# Side-chain changes in a nanobody against an archaeal SCP2 domain-containing protein

A surface that mixes hydrophobic and charged side chains asks a binder to cover the former without stranding the latter away from water or hydrogen-bond partners. The site on the SCP2 domain-containing protein of a Nitrososphaeria archaeon posed this problem across neighbouring helices and strands.

Target sequence: MDEKIDSDQQSEPLMLYLKKKIEEYSKRPEIMEKLSGIEASVQVRPVDDKPFFLRVSGGFIEINEGELIDPLVTVIARKNDLKKLIDREADPFVYYFAGKIRVTGRVFEAAELLRILLKEIK

Starting nanobody: QVQLVESGGGLVQAGDSLRVSCAGSGFPFRFFALGWFRQAPGKEREFVASISARGSTDYADSVRGRFTISRDNAESMMYLQMNSLKPEDTAVYYCAAGLDFGPPYIEEEDFTYWGQGTQVTVSS

Folding the sequences together gives this model.
Amino acid sequence: MDEKIDSDQQSEPLMLYLKKKIEEYSKRPEIMEKLSGIEASVQVRPVDDKPFFLRVSGGFIEINEGELIDPLVTVIARKNDLKKLIDREADPFVYYFAGKIRVTGRVFEAAELLRILLKEIK
Amino acid sequence: QVQLVESGGGLVQAGDSLRVSCAGSGFPFRFFALGWFRQAPGKEREFVASISARGSTDYADSVRGRFTISRDNAESMMYLQMNSLKPEDTAVYYCAAGLDFGPPYIEEEDFTYWGQGTQVTVSS
């Protein structure tokens, strides 16, 4: 029972976890330079946590609870599976083909942002 | 290493003005939201003012109209101009920073990085 979940990690909303990770990456100027050329929006729908979105424009990253009307892409998965992807403990393609994540929308147009978020640059 | 260093605190008389400053380093300053919080002896730390990466400001009701927050991205500096100071403004003033994910920036949890504080004392 207790081996299943770390209570601190289970209680933290995925949105807040992602904010912390992005902020750590943002201390590296080369990452902020790569983001400055991106215009993208991603809706995230964890099946077991609150939905939130990311909107990137001009190097700025908006992250808030709620839903966008017309996001470029929507990602649907369990909170823990998304967290493993964010932590690079799981392969996005393996998870996609295993049905652990569902990605819909204009994925190619958001690909560079998704690659930055899911893989460390450099 | 992220560093935030406050300066400009001191002892002043009620009704005086004082300007405190915060120097930031170790992060891309222009993308970060910045804030001032304060803690009086025996009290919880409270929000004073904030400024988003794009310049949008917020103020606690107790300082609205008397304090002005500003930032200079070229010099990686944030300022708090404090006018019409009162004894109840006596506190340690803390500079805070976090990546700007969109306003508002009024809670301590909105800010990851904190300075050591500078003492402001307002005597009657």
């Amino acid at each position: 029972m207790d081996e299943k979940i770390d209570s601190d990690q289970q209680s933290e909303p995925l949105m807040l976890y992602l904010k912390k990770k992005i902020e750590e990456y943002s201390k590296r100027p080369e990452i902020m330079e790569k983001l400055s050329g991106i215009e993208a929006s991603v809706q995230v729908r964890p099946v077991d946590d609150k939905p939130f979105f990311l909107r990137v424009s001009g190097g700025f990253i908006e992250i808030n609870e709620g839903e966008l009307i017309d996001p470029l892409v929507t990602v649907i998965a369990r909170k823990n599976d998304l967290k493993k992807l964010i932590d690079r403990e799981a392969d996005p393609f393996v998870y996609y083909f295993a049905g652990k994540i569902r990605v819909t929308g204009r994925v190619f147009e958001a690909a560079e942002l998704l690659r930055i978020l899911l893989k460390e640059i450099k | 290493q992220v560093q935030l260093v406050e300066s400009g605190g001191g002892l002043v008389q009620a009704g005086d003005s004082l300007r405190v400053s915060c120097a930031g380093s170790g992060f891309p300053f222009r993308f970060f939201a910045l804030g001032w919080f304060r803690q009086a002896p025996g009290k919880e730390r409270e929000f004073v003012a904030s400024i988003s990466a794009r310049g949008s400001t917020d103020y606690a009701d107790s300082v609205r109209g008397r304090f002005t927050i500003s930032r200079d991205n070229a010099e990686s500096m944030m300022y708090l101009q404090m006018n019409s100071l009162k004894p109840e403004d006596t506190a340690v003033y803390y500079c805070a920073a976090g990546l700007d994910f969109g306003p508002p920036y009024i809670e301590e949890e909105d800010f990851t990085y904190w300075g050591q504080g500078t003492q402001v004392t307002v005597s009657s």

All structures and binding effects described here came from computational prediction, and none was measured in the laboratory. Numbering is sequential along each chain and follows no antibody scheme.

In the starting design, CDR3 residues L99, F101, T112 and Y113 met the helix carrying target E23, with F101 also reaching a strand. In CDR1, P28 and F31 shared target M32, while A53 and R54 of CDR2 lay against target F60. Each mutant was made from, and compared with, the best design so far, called the incumbent.

## R54->Y and L99->K

Combining R54->Y in CDR2 with L99->K in CDR3 greatly reduced predicted binding. R54 had rested on target F60, while L99 had packed against target I22, E23 and S26 and hydrogen-bonded to E23 through backbone. The mutant could not be placed reliably. A charge beside I22 may have been costly, although the two changes were not separated.

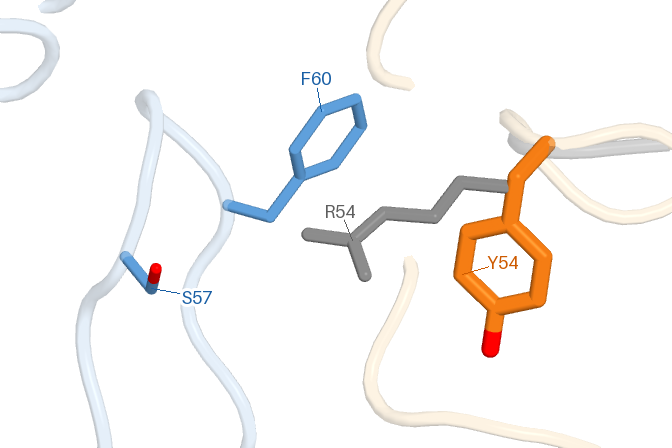
R54->Y, overlaid on the earlier pose near target S57 and F60, with the old side chain gray, the new one orange and target residues blue. The close-ups each come from a single predicted structure, whose polar contacts are dashed; only those that persist from model to model count as bonds in the text.

## G98->S

The CDR3 change G98->S improved predicted binding. Glycine had only grazed target E23, whereas serine hydrogen-bonded to it, and binder T112 gained packing against the same residue. A small hydroxyl donor probably suited the nearby carboxylate. This mutant became the incumbent.

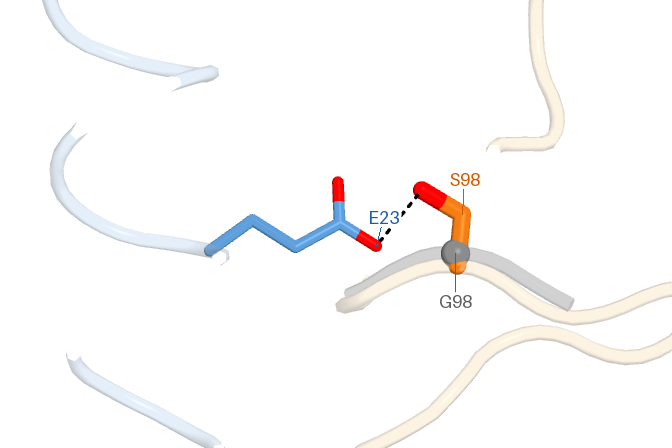
G98->S beside target E23.

## A53->S and L99->E

A53->S in CDR2 and L99->E in CDR3 together gave a large predicted loss. The original residues had contacted target F60 and the helix around I22, respectively, and no dependable binding geometry emerged for their replacements. Repulsion between the new glutamate and target E23 was a plausible cause, though the serine may have contributed.

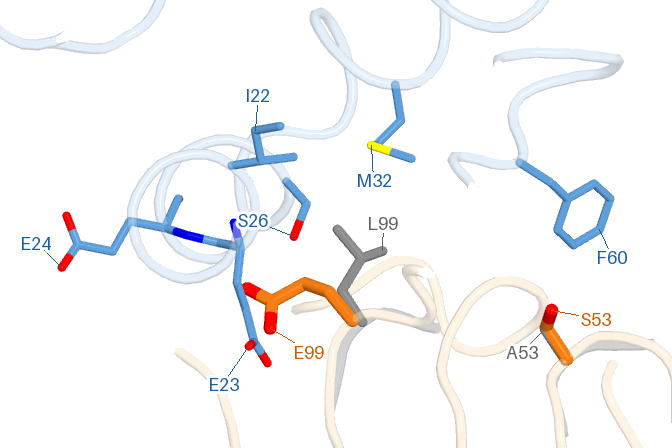
L99->E and A53->S, overlaid on the earlier pose near target I22, E23, S26 and F60.

## P28->F and F31->S

The CDR1 mutant carrying P28->F and F31->S ranked far lower. P28 had fitted against target S26, K27 and M32, and F31 against target M32, G59 and F60. The mutant's placement was uncertain. Crowding at the first position, loss of aromatic cover at the second, or both could have been responsible.

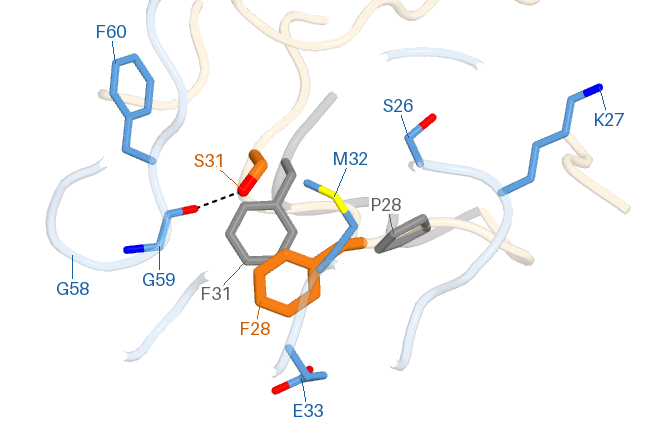
P28->F and F31->S among target S26, K27, M32, G59 and F60.

## L99->V

On its own, L99->V in CDR3 sharply reduced predicted binding. Leucine's contacts with target I22, E23 and S26 gave way to an unresolved interface. Valine is also hydrophobic, but it is shorter and branches next to the backbone, which suggested that this position needed reach and shape as well as nonpolar character.

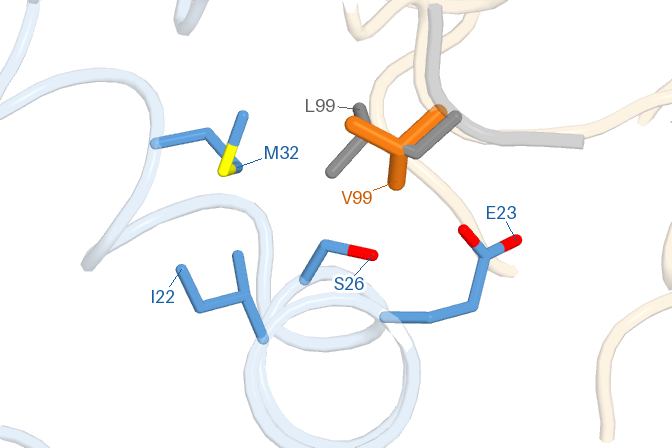
L99->V near target I22, E23, S26 and M32.

## L99->N and F101->Y

Pairing L99->N with F101->Y in CDR3 produced a large predicted loss. F101 had lain against target K19, I22, I61 and I63, with a main-chain hydrogen bond to the backbone of I63. No trustworthy arrangement was found for the mutant. Both changes brought polar groups to positions that had covered target I22, so either might have been unfavorable.

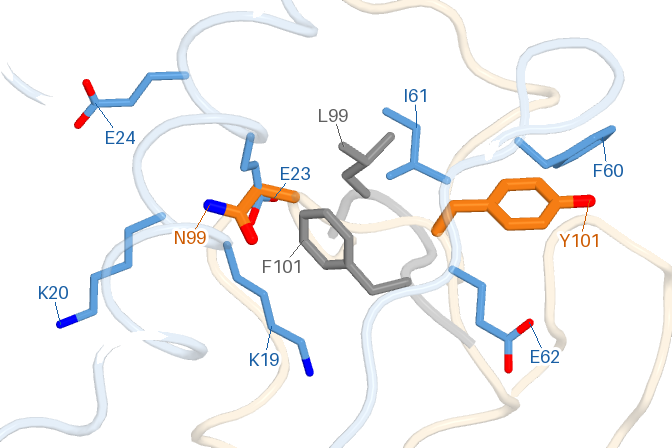
F101->Y and L99->N, overlaid on the earlier pose near target K19, E23 and I61.

## E108->P and T112->S

With E108->P and T112->S in CDR3, the mutant ranked higher. Serine kept threonine's hydrogen bond to target E23 but gave up its packing, and position 108 made no persistent contact in either form. The contacts did not explain the gain, although proline may have stiffened the loop. Both changes joined G98->S in the incumbent.

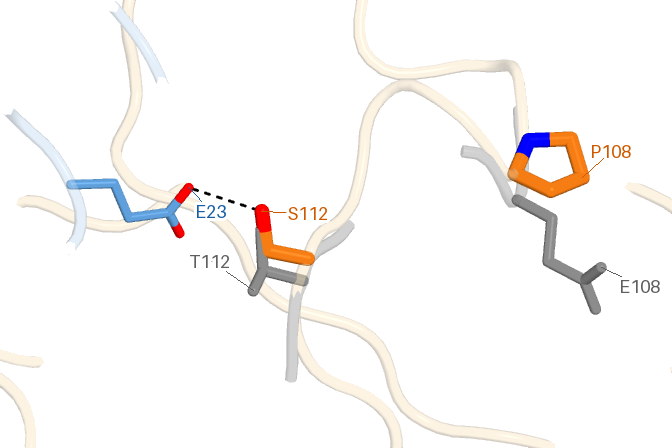
T112->S and E108->P, shown with target E23.

## P28->W

After P28->W in CDR1, predicted binding was greatly reduced. Tryptophan retained contact with target M32 and reached E33, but lost proline's packing against target S26 and K27. The bulky indole apparently could not sit where the compact ring had.

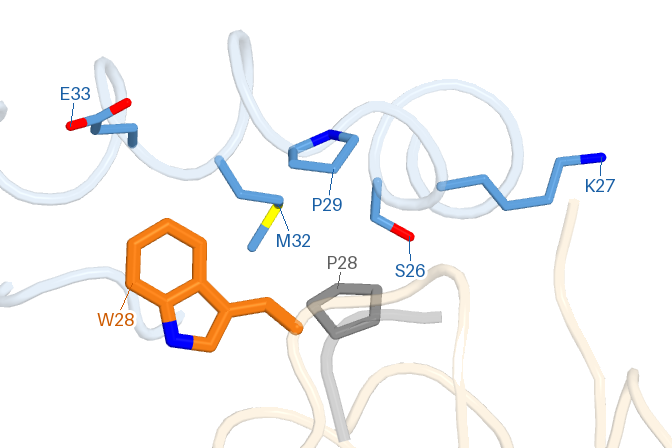
P28->W among target S26, K27, M32 and E33.

## G26->S and Y113->T

G26->S in CDR1 with Y113->T in CDR3 gave a predicted loss. Binder position 26 only brushed target K27 before and after, whereas threonine kept little of tyrosine's packing against target E23. The shorter side chain at 113 was thus the likelier cause, though it was not tested alone.

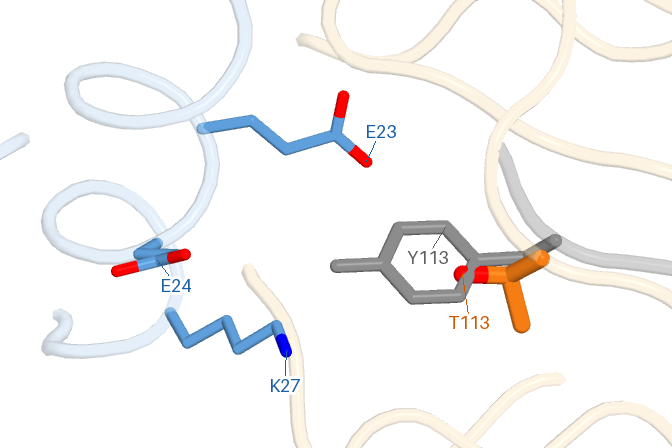
Y113->T near target E23, E24 and K27.

## F31->Y and S98->F

The combination of F31->Y in CDR1 and S98->F in CDR3 ranked far lower, and its position on the target was unresolved. Phenylalanine replaced the hydroxyl that had bonded to target E23 with a bulky ring, while tyrosine added a polar group to a ring that had covered target M32 and F60. Either could have disrupted the fit.

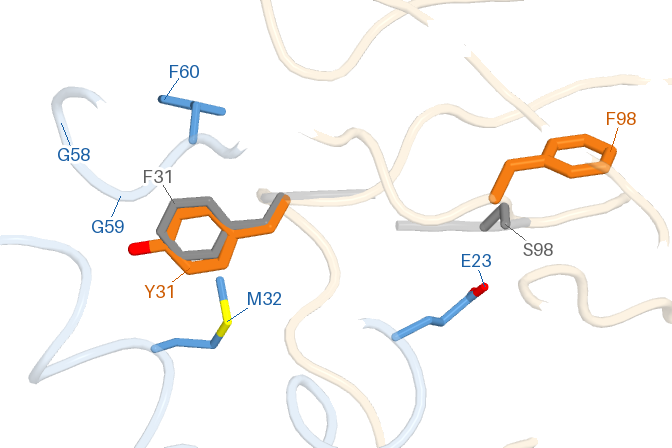
F31->Y and S98->F, overlaid on the earlier pose near target E23, M32 and F60.

## D100->V and P103->Q

D100->V and P103->Q, both in CDR3, strongly reduced predicted binding. The original residues had made only glancing contact with target I61 and N64, respectively, yet the mutant had no reliable placement. Such light contacts did not account for the loss; these residues may instead have shaped the loop presenting binder L99 and F101.

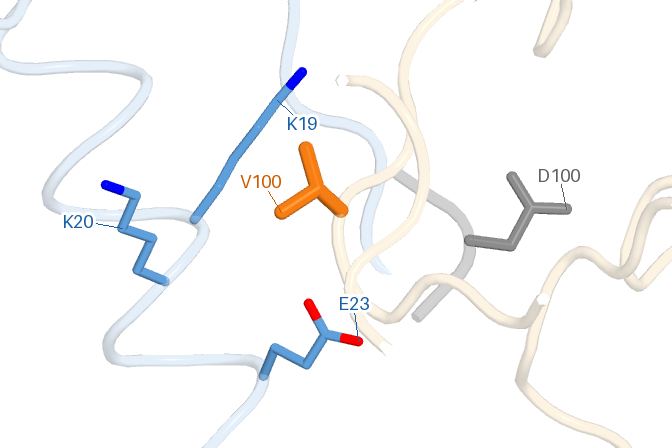
D100->V, overlaid on the earlier pose near target K19, K20 and E23.

## P28->G and Y113->F

The mutant with P28->G in CDR1 and Y113->F in CDR3 ranked lower. Glycine lost proline's packing and merely skimmed target S26 and P29. F113 still lay against target E23 and added K27, and binder F32 gained packing against target S26. These additions seemingly failed to offset the missing proline ring.

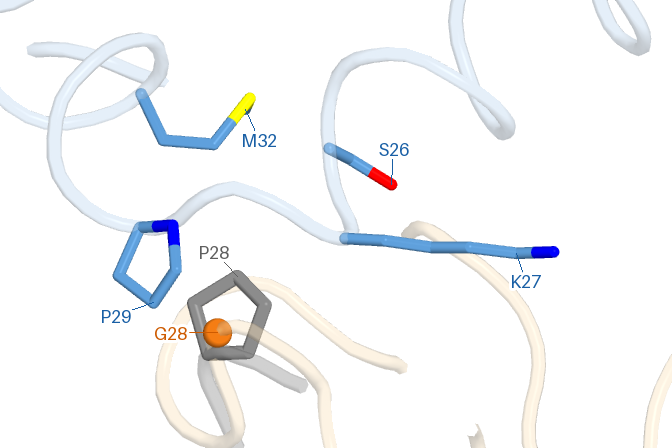
P28->G near target S26, K27, P29 and M32.

## D58->N and P104->S

D58->N in CDR2 and P104->S in CDR3 yielded a predicted gain. Neither position engaged the target consistently before or after, so the contacts offered no explanation. Removing a negative charge or relaxing CDR3 might have helped indirectly. Both changes were carried into the incumbent.

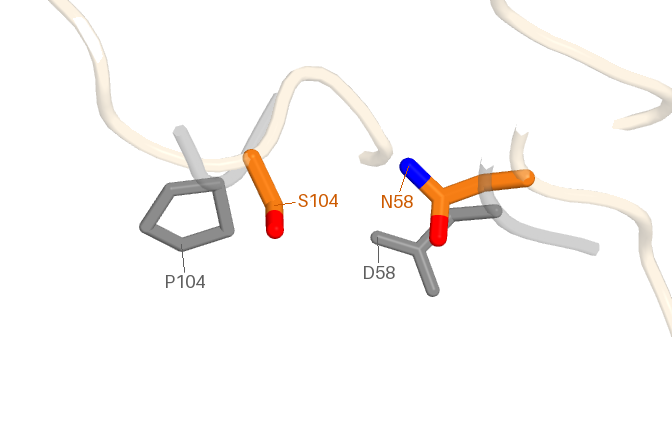
D58->N and P104->S, with no target residue close enough to be drawn.

## R30->H and F31->G

Introducing R30->H and F31->G into CDR1 greatly reduced predicted binding. Position 30 lost a marginal contact with target F60, and position 31 lost its packing against target M32, G59 and F60. Binder L99 gained contact with M32, evidently without compensating. Removal of the phenyl ring was probably the larger cost.

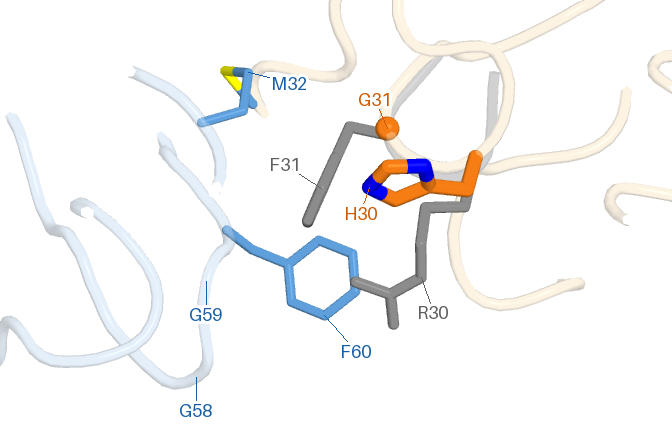
F31->G and R30->H beside target M32, G58, G59 and F60.

## F32->W and L99->M

F32->W in CDR1 together with L99->M in CDR3 improved predicted binding. F32 had scarcely reached target E23 and S26, whereas tryptophan packed against E23 and K27 and hydrogen-bonded to S26. Methionine preserved leucine's contacts and extended to target I61. Binder Y113 exchanged its packing against target E23 for a hydrogen bond to K27.

The larger indole, with its NH donor, and the longer, flexible methionine plausibly filled the interface more completely, but neither could be credited separately. Both were retained.

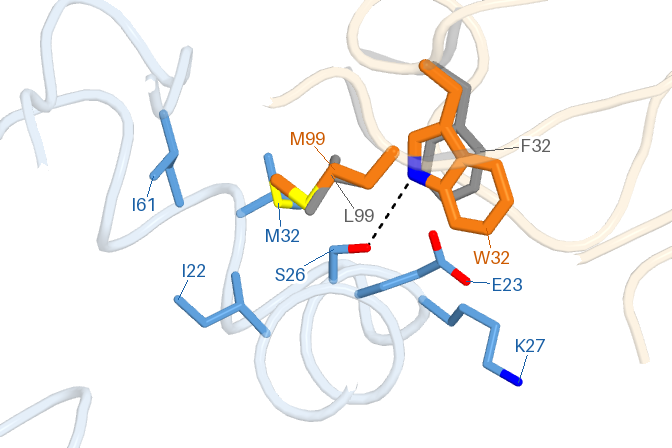
L99->M and F32->W among target I22, E23, S26, K27 and I61.

## The resulting design and what the target favored

The best design carried F32->W, D58->N, G98->S, L99->M, P104->S, E108->P and T112->S. It ranked far higher than the starting nanobody, and its interface was predicted with confidence.

Final nanobody: QVQLVESGGGLVQAGDSLRVSCAGSGFPFRFWALGWFRQAPGKEREFVASISARGSTNYADSVRGRFTISRDNAESMMYLQMNSLKPEDTAVYYCAASMDFGPSYIEPEDFSYWGQGTQVTVSS

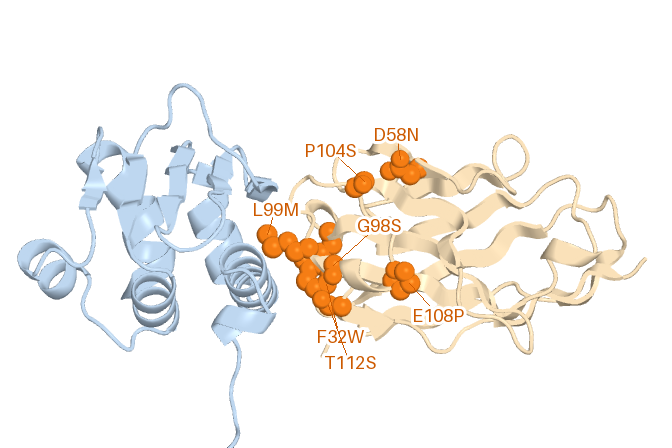
The whole final complex, with the target pale blue, the binder pale orange and side chains that differ from the start as orange spheres.

The predictions favored a binder that covered the target's nonpolar patches and supplied hydrogen bonds beside them. Nonpolar cover came from leucine or methionine at 99 against target I22, phenylalanine at 101 between helix and strand, phenylalanine at 31 over target M32 and F60, and compact proline at 28. Small hydroxyl side chains at 98 and 112 partnered target E23, while tryptophan at 32 and tyrosine at 113 bonded to target S26 and K27, respectively.

Single changes argued directly against valine at 99 and tryptophan at 28. Paired changes argued, less decisively, against charged or polar residues at 99, bulk at 98, glycine at 28, loss of the ring at 31 or 113, and replacing binder D100 and P103 together.